Minibinder design against the iron-sulfur cluster assembly protein of Haptolina ericina

The target is the iron-sulfur cluster assembly protein from Haptolina ericina.

Target sequence: MMMTRTLATRSVGFSRTALACARRGYHERIVDHYEAPRNVGSMDKKDPTVGTGLVGAPACGDVMKLQMKFGPDGRVEEAVFKTFGCGSAIASSSYTTEWVKGKTMEECATIENKDIAAHLKLPPVKLHCSMLAEDAVKAAIKDYKHKQTQLAEASGSSS

Starting binder: SNEDEAELYKYARMIKDNPEAFKRRFREEVGEGLEGEEEERAYKRYAYDKMKDLFEDLIPDDVFDRIMREVLG

Co-folded model of the target and the binder:
């Protein structure tokens, strides 16, 4: 058999999942975040400096966990995610973890699904993926605030 | 915690009650060429592994296994 461009192109640079995303006509930003997701991981939920958001969309089959660690200056030092979802949900999570880095809690709370969707060029039928990412950030902030309140109460009670 | 367990029940039931989106994705990622009981077993393993990854460090393994078996079989 000839060692042709056909053999090289069949094996070079693509997985079955990446080929499926490209065949659906997803924008290259979605494909990039899906193939090379940023900040995939987990943090210790018990860490009081970590806010954890766990959200889901039943009709879409998406479940998203997003965690943000706040530093002493009140800014996001690191953000991680794990998403059981479609390529658009993964891309929304991945982009969102990059977007929140270096921001304050107040700045993170201004996140809007439409800005996520616009950056990734999400198709209209996938706009809910950006809404889920917005919801995940807001849930993580709520969790962080709760932990900070508990930490302040514990410190005050140990006088 | 009870809250983390409640969240696991919620999403496990979501998977059980809305299998079409999850199975379509399963077939795209891992399941092409499987049929019948072999496909069903592989799908349950896929869903279990994905959920375990999500709930890593949230729920002890024995509690996770019990809830997932109870809901998804």
């Amino acid at each position: 058999m000839m060692m042709t461009r056909t053999l090289a192109t069949r094996s070079v640079g693509f997985s079955r999942t990446a080929l499926a995303c490209a065949r659906r006509g997803y924008h290259e930003r979605i494909v990039d975040h899906y193939e090379a997701p940023r900040n995939v991981g987990s943090m210790d939920k018990k860490d009081p400096t970590v806010g954890t958001g766990l959200v889901g969309a039943p009709a879409c089959g998406d479940v998203m966990k997003l965690q943000m660690k706040f530093g002493p200056d009140g800014r996001v030092e690191e953000a991680v995610f794990k998403t059981f979802g479609c390529g658009s949900a993964i891309a929304s999570s991945s982009y969102t973890t990059e977007w929140v880095k270096g921001k304050t809690m107040e700045e993170c709370a201004t996140i809007e699904n439409k800005d996520i969707a616009a950056h990734l060029k999400l198709p209209p039928v996938k706009l809910h993926c950006s809404m889920l990412a917005e919801d995940a950030v807001k849930a993580a902030i709520k969790d962080y605030k709760h932990k900070q309140t508990q930490l302040a109460e514990a410190s005050g009670s140990s006088s | 915690s009870n809250e983390d367990e409640a969240e696991l029940y919620k999403y496990a039931r979501m998977i059980k009650d809305n299998p079409e989106a999850f199975k379509r994705r399963f077939r795209e990622e891992v399941g092409e060429g499987l049929e019948g009981e072999e496909e069903e077993r592989a799908y349950k393993r896929y869903a279990y592994d994905k959920m375990k990854d999500l709930f890593e460090d949230l729920i002890p393994d024995d509690v996770f296994d019990r809830i997932m078996r109870e809901v998804l079989g």

All structures and changes in binding described here are computed predictions, not laboratory measurements.

The first trial swaps L54I into the binder's second helix, and is predicted to leave binding about unchanged from the starting design, the incumbent. Either side chain rests against target V63, K82 and F84, and the backbone keeps its hydrogen bond to target K65. The patch seems to accept both shapes of a similarly sized hydrophobic residue. The swap is not kept.

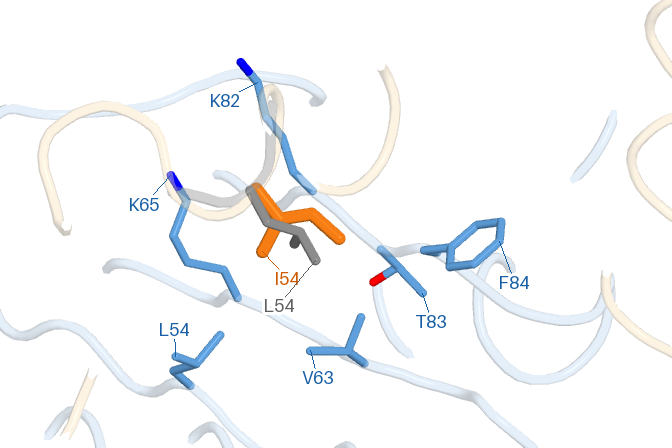
Binder swap L54I beside target L54, V63, K65, K82, T83 and F84, with the old side chain gray, the new one orange and target residues blue. The close-ups each come from a single predicted structure, whose polar contacts are dashed; a bond that most other predictions lack is treated as absent in the text.

The N18H variant performs better than the incumbent in the prediction. Binder N18, in the first helix, only grazes target P58, whereas histidine settles against it. A flat imidazole ring probably offers the proline a better packing surface than a small amide does. N18H is carried forward.

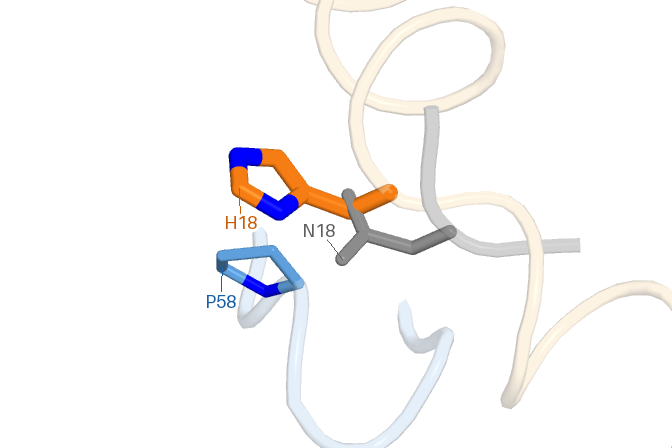
Binder swap N18H with target P58.

With E3Y, the modelled grip on the target neither tightens nor loosens. Binder E3, near the start of the first helix, has no lasting contact, and tyrosine merely brushes target K45, apparently too far out to bury its ring. The salt bridge from binder E32 to target R16 disappears at no evident cost. The incumbent stays.

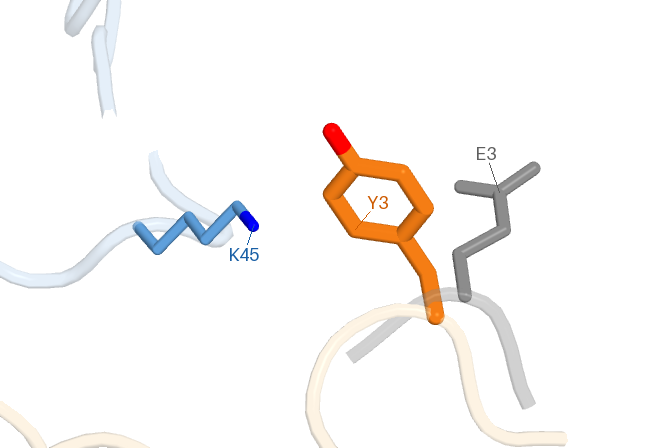
Binder swap E3Y with target K45.

Predicted affinity for A47K+F55M, both in the second helix, goes down sharply. Binder A47 lightly touches target F84, while lysine finds no stable partner; methionine at 55 lies against target L54, as phenylalanine did. Binder I15 gains packing with target F84, but binder E7 leaves target L54, binder R25 loses its hydrogen bond to the target G61 backbone, and the binder's E32 bridge goes. A charge beside a hydrophobic patch or the loss of an aromatic ring could be responsible, and the trial cannot separate them. Neither swap is kept.

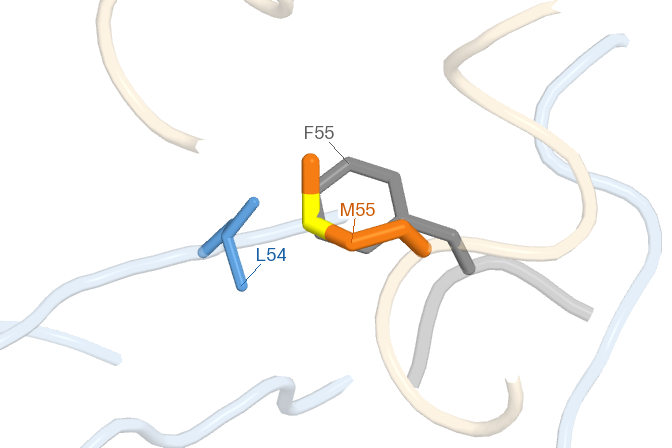
Binder swap F55M with target L54.

For A47I+D53Y, the computed binding verdict is steady. Isoleucine makes fuller contact with target F84 than alanine did. Tyrosine keeps binder D53's packing and backbone hydrogen bond with target K82 but gives up the salt bridge, and the binder's E32 bridge is also lost. Gain and loss may cancel, or both may be minor. The incumbent is retained.

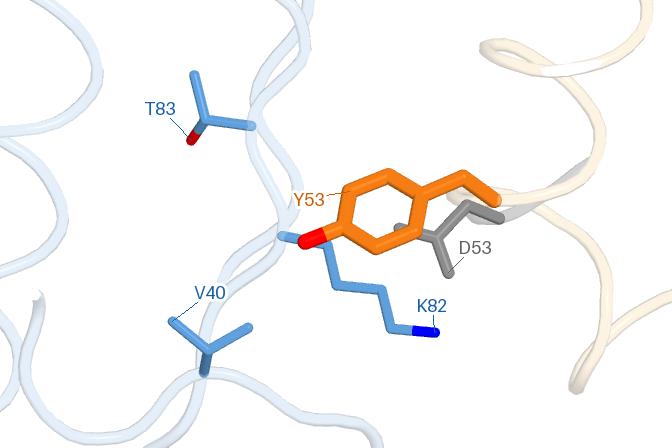
Binder swap D53Y with target V40, K82 and T83.

When R25K is introduced, the predicted complex is far weaker. Binder R25, in the first helix, hydrogen bonds to the backbone of target C60 and G61, forms a salt bridge with target D62 and lies against target G85 and C86. Lysine keeps all of this except the G61 bond. Elsewhere, binder A21 leaves target C60, binder D53 loses its backbone bond to target K82, and the binder's E32 bridge breaks. Charge alone seems insufficient, perhaps because a single amine cannot span the acceptors that arginine's broad guanidinium reaches. The swap is dropped.

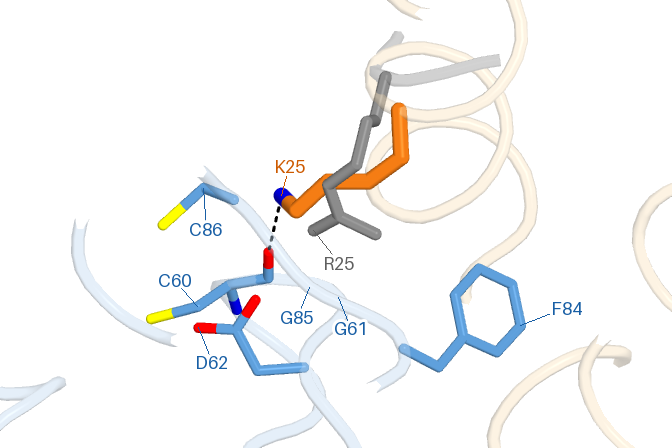
Binder swap R25K with target C60, G61, D62, F84, G85 and C86.

Against the incumbent, I15Y is predicted to make a poorer binder. Binder I15, in the first helix, skims target F84, while tyrosine holds no steady contact. The pose shifts: binder Y11 trades target V55 for P58, binder M14 gains target G61 and V63, and binder F22 loses target G61. The larger ring may be pushing its neighbors out of place. Isoleucine stays.

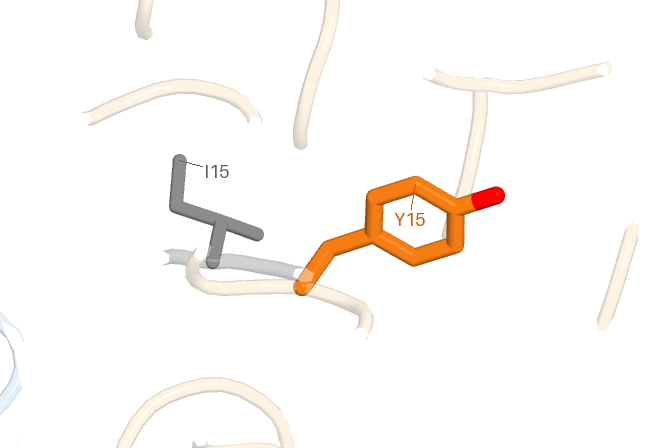
Binder swap I15Y, with the old binder laid onto the new pose and no target residue close enough to draw.

The R25L+K50I variant performs far worse than the incumbent in the prediction. Binder R25 had its polar network at target C60, G61 and D62, and binder K50 lay against target F84. The variant cannot be placed reliably on the target, so there are no new contacts to interpret. Leucine's side chain cannot form arginine's hydrogen bonds, a plausible cause, but K50I may contribute too. Both are discarded.

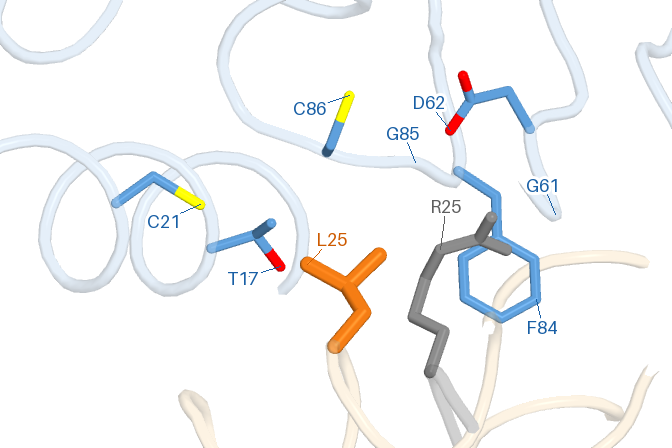
Binder swap R25L with target T17, C21, G61, D62, F84, G85 and C86.

The modelled grip of the I15F variant loosens greatly. Phenylalanine meets target F84 more fully than isoleucine does, yet binder R25 loses its packing with target C86 and the binder's E32 bridge goes. These changes hardly explain so large a drop. Since tyrosine also does worse, position 15 may lack room for an aromatic ring. The incumbent stands.

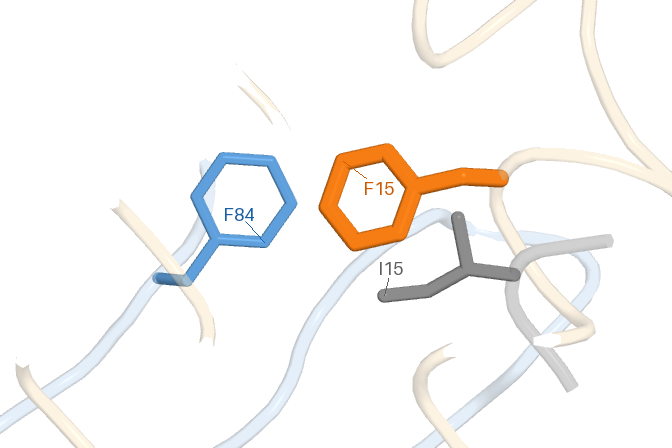
Binder swap I15F with target F84.

Predicted affinity for E32L stays about the same. Binder E32, in a loop, forms the salt bridge to target R16, and leucine has no persistent contact. Removing the bridge directly suggests that it is worth little, as is common for exposed ion pairs, and that its loss did not drive the earlier drops. The swap is not adopted.

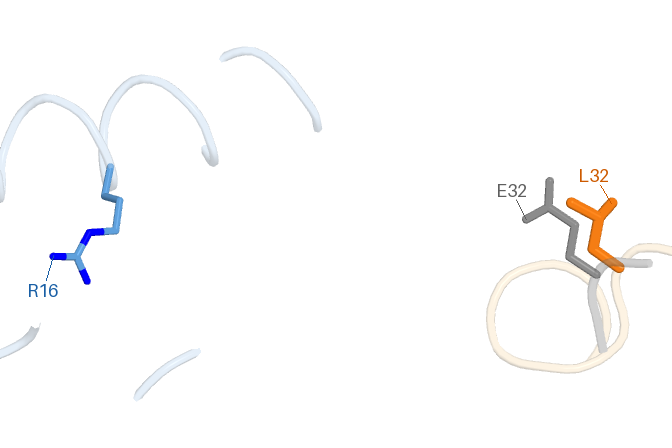
Binder swap E32L with target R16.

For Y11F, the computed verdict on binding is steady. Binder Y11, in the first helix, covers target L54, V55, G56 and V63 and hydrogen bonds to the backbone of target L54. Phenylalanine keeps the packing without the bond, so the ring appears to matter more than the hydroxyl on these target strands. The incumbent keeps tyrosine.

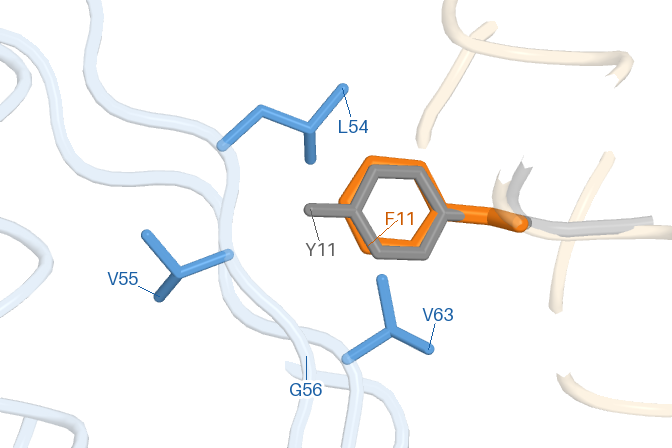
Binder swap Y11F with target L54, V55, G56 and V63.

When R25H is introduced, the complex is predicted to be about as tight as the incumbent's. Histidine keeps arginine's bonds to the backbone of target C60 and G61, adds one to the target C86 backbone, and replaces the salt bridge to target D62 with a hydrogen bond. Binder I15 and A47 close onto target F84, while the binder's A21 contact and E32 bridge are lost. Set beside R25K, this suggests that hydrogen bond geometry, perhaps especially at target G61, counts for more than charge. Arginine remains.

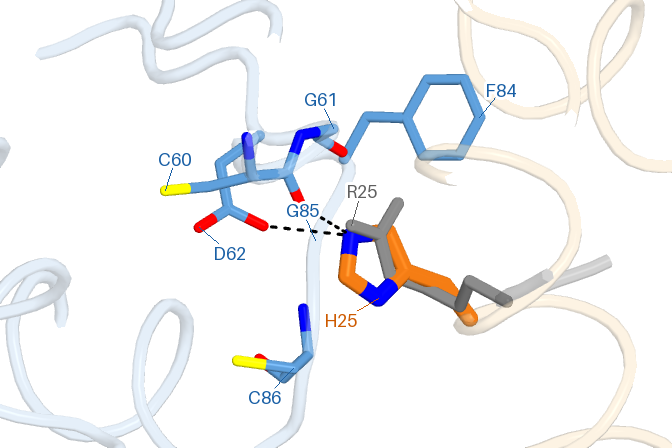
Binder swap R25H with target C60, G61, D62, F84, G85 and C86.

K50Y is predicted to leave a far poorer binder than the incumbent. Binder K50, in the second helix, leans on target F84, and with tyrosine no dependable bound arrangement emerges. A slim, flexible chain may fit beside that ring where a rigid, bulky one cannot. This would also fit the earlier result involving K50I, though no contacts confirm it. The swap is dropped.

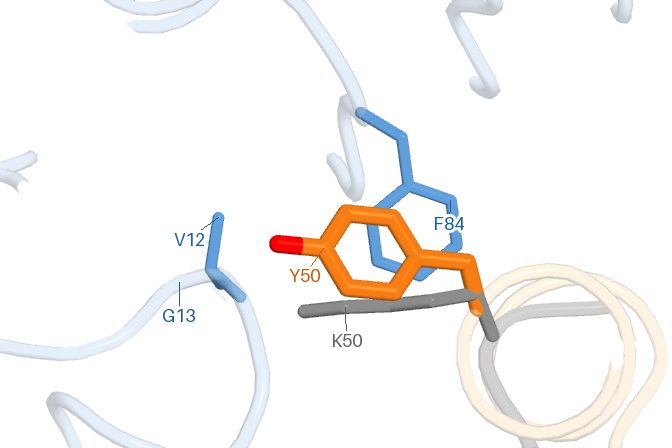
Binder swap K50Y with target V12, G13 and F84.

The L58M variant is predicted to perform better than the incumbent. Binder L58, in the loop after the second helix, sits against target K45, while methionine lightly touches both target K45 and K65. Binder I15 also gains packing with target F84. A flexible, unbranched chain may let the binder seat more comfortably, but such light contacts do not fully explain the gain. L58M joins N18H in the incumbent.

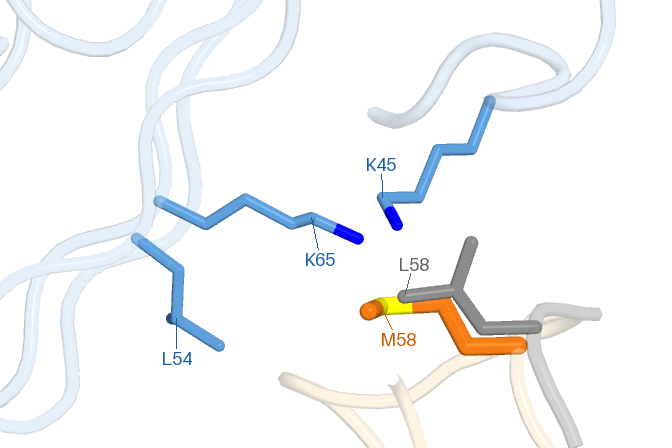
Binder swap L58M with target K45, L54 and K65.

With E29H, the computed grip loosens. Binder E29, late in the first helix, touches and hydrogen bonds to target T17, and histidine does neither. Binder R25 now rests on target G61 without bonding to its backbone and comes near the like charge of target K126, while binder D53 loses its backbone bond to target K82. Glutamate may help hold R25, one helical turn away, in position. The swap is not kept.

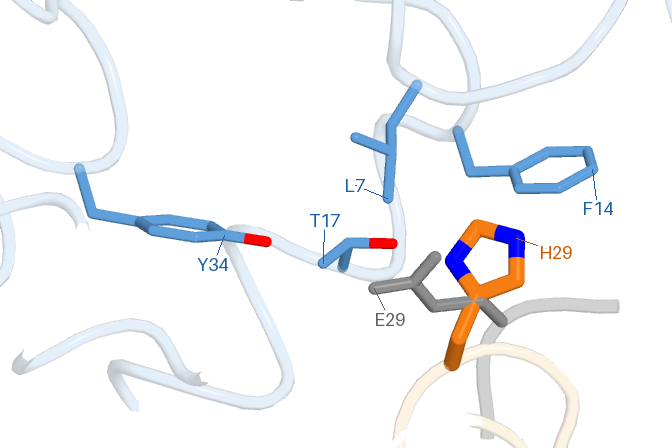
Binder swap E29H with target L7, F14, T17 and Y34.

Predicted affinity for P19L+D57G goes up. Binder position 19 has no steady target contact before or after, though leucine may suit the first helix better than proline. Binder D57 has none either, but glycine forms a backbone-to-backbone hydrogen bond with target K45, perhaps because the loop can bend more freely. Binder M14 gains target L54 and V55, and binder D17 gains target P58. In exchange, binder D4 loses its salt bridge to target K45, and target L54 loses its packing with binder E7 and its backbone bond with binder Y11. Neither swap can be credited alone, and both are carried forward.

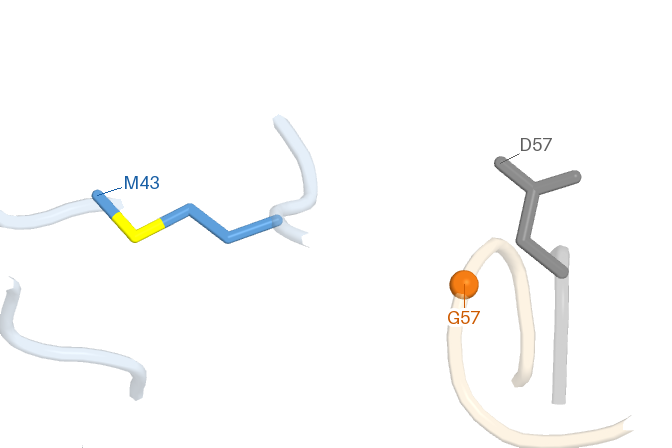
Binder swap D57G with target M43.

For D4Q, the predicted binding verdict is steady. In the incumbent, binder D4 only grazes target K46, and glutamine makes no lasting contact. With its earlier salt bridge already gone, this charge seems dispensable. The incumbent is unchanged.

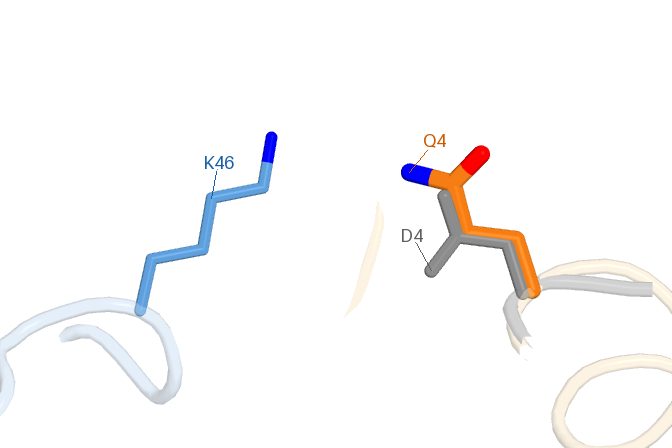
Binder swap D4Q with target K46.

The best design overall is N18H+P19L+D57G+L58M. It is predicted to bind far better than the starting design, and its interface is modelled with confidence.

Final binder: SNEDEAELYKYARMIKDHLEAFKRRFREEVGEGLEGEEEERAYKRYAYDKMKDLFEGMIPDDVFDRIMREVLG

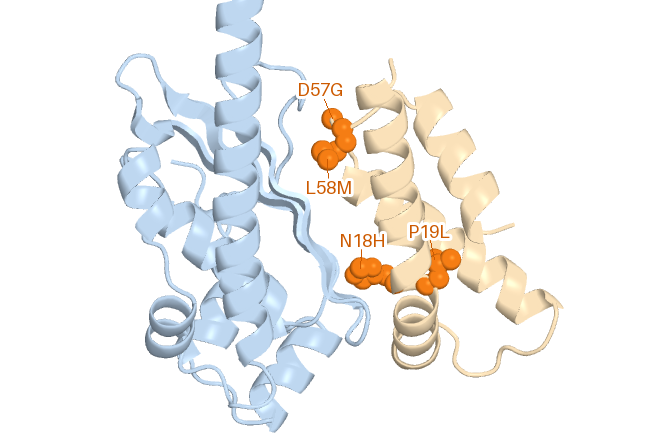
The whole final complex, with the target pale blue, the binder pale orange and the side chains that differ from the start as orange spheres.

The predictions favor a binder that hydrogen bonds to the target backbone from A57 to D62. At binder position 25, arginine or histidine serves, each reaching target C60, G61 and D62. At binder position 18, histidine is favored over asparagine; in the final complex it nestles against target G56, A57, P58, G61 and V63 and bonds to the backbone of target A57 and D62.

Beside this polar site, the favored designs cover target L54, V63 and F84 with nonpolar surface. Binder Y11, M14 and F55 meet target L54, with phenylalanine also acceptable at 11. Binder F22, Y46, K50 and M51 surround target F84, and leucine or isoleucine at binder position 54 covers target V63 and K82. Several of these positions were never varied alone, so their roles rest on modelled contacts. In the loop after the second helix, the predictions favor methionine at 58 and, together with leucine at 19, glycine at 57, whose backbone pairs with target K45.

The predictions disfavor aromatic rings at binder position 15, tyrosine at 50, lysine at 25 and histidine at 29, as well as the pairs A47K+F55M and R25L+K50I. Swaps at the binder's outlying positions 3, 4 and 32 make little difference. Overall, they favor well-placed backbone hydrogen bonds and an uncrowded fit around target F84 over added bulk or peripheral salt bridges.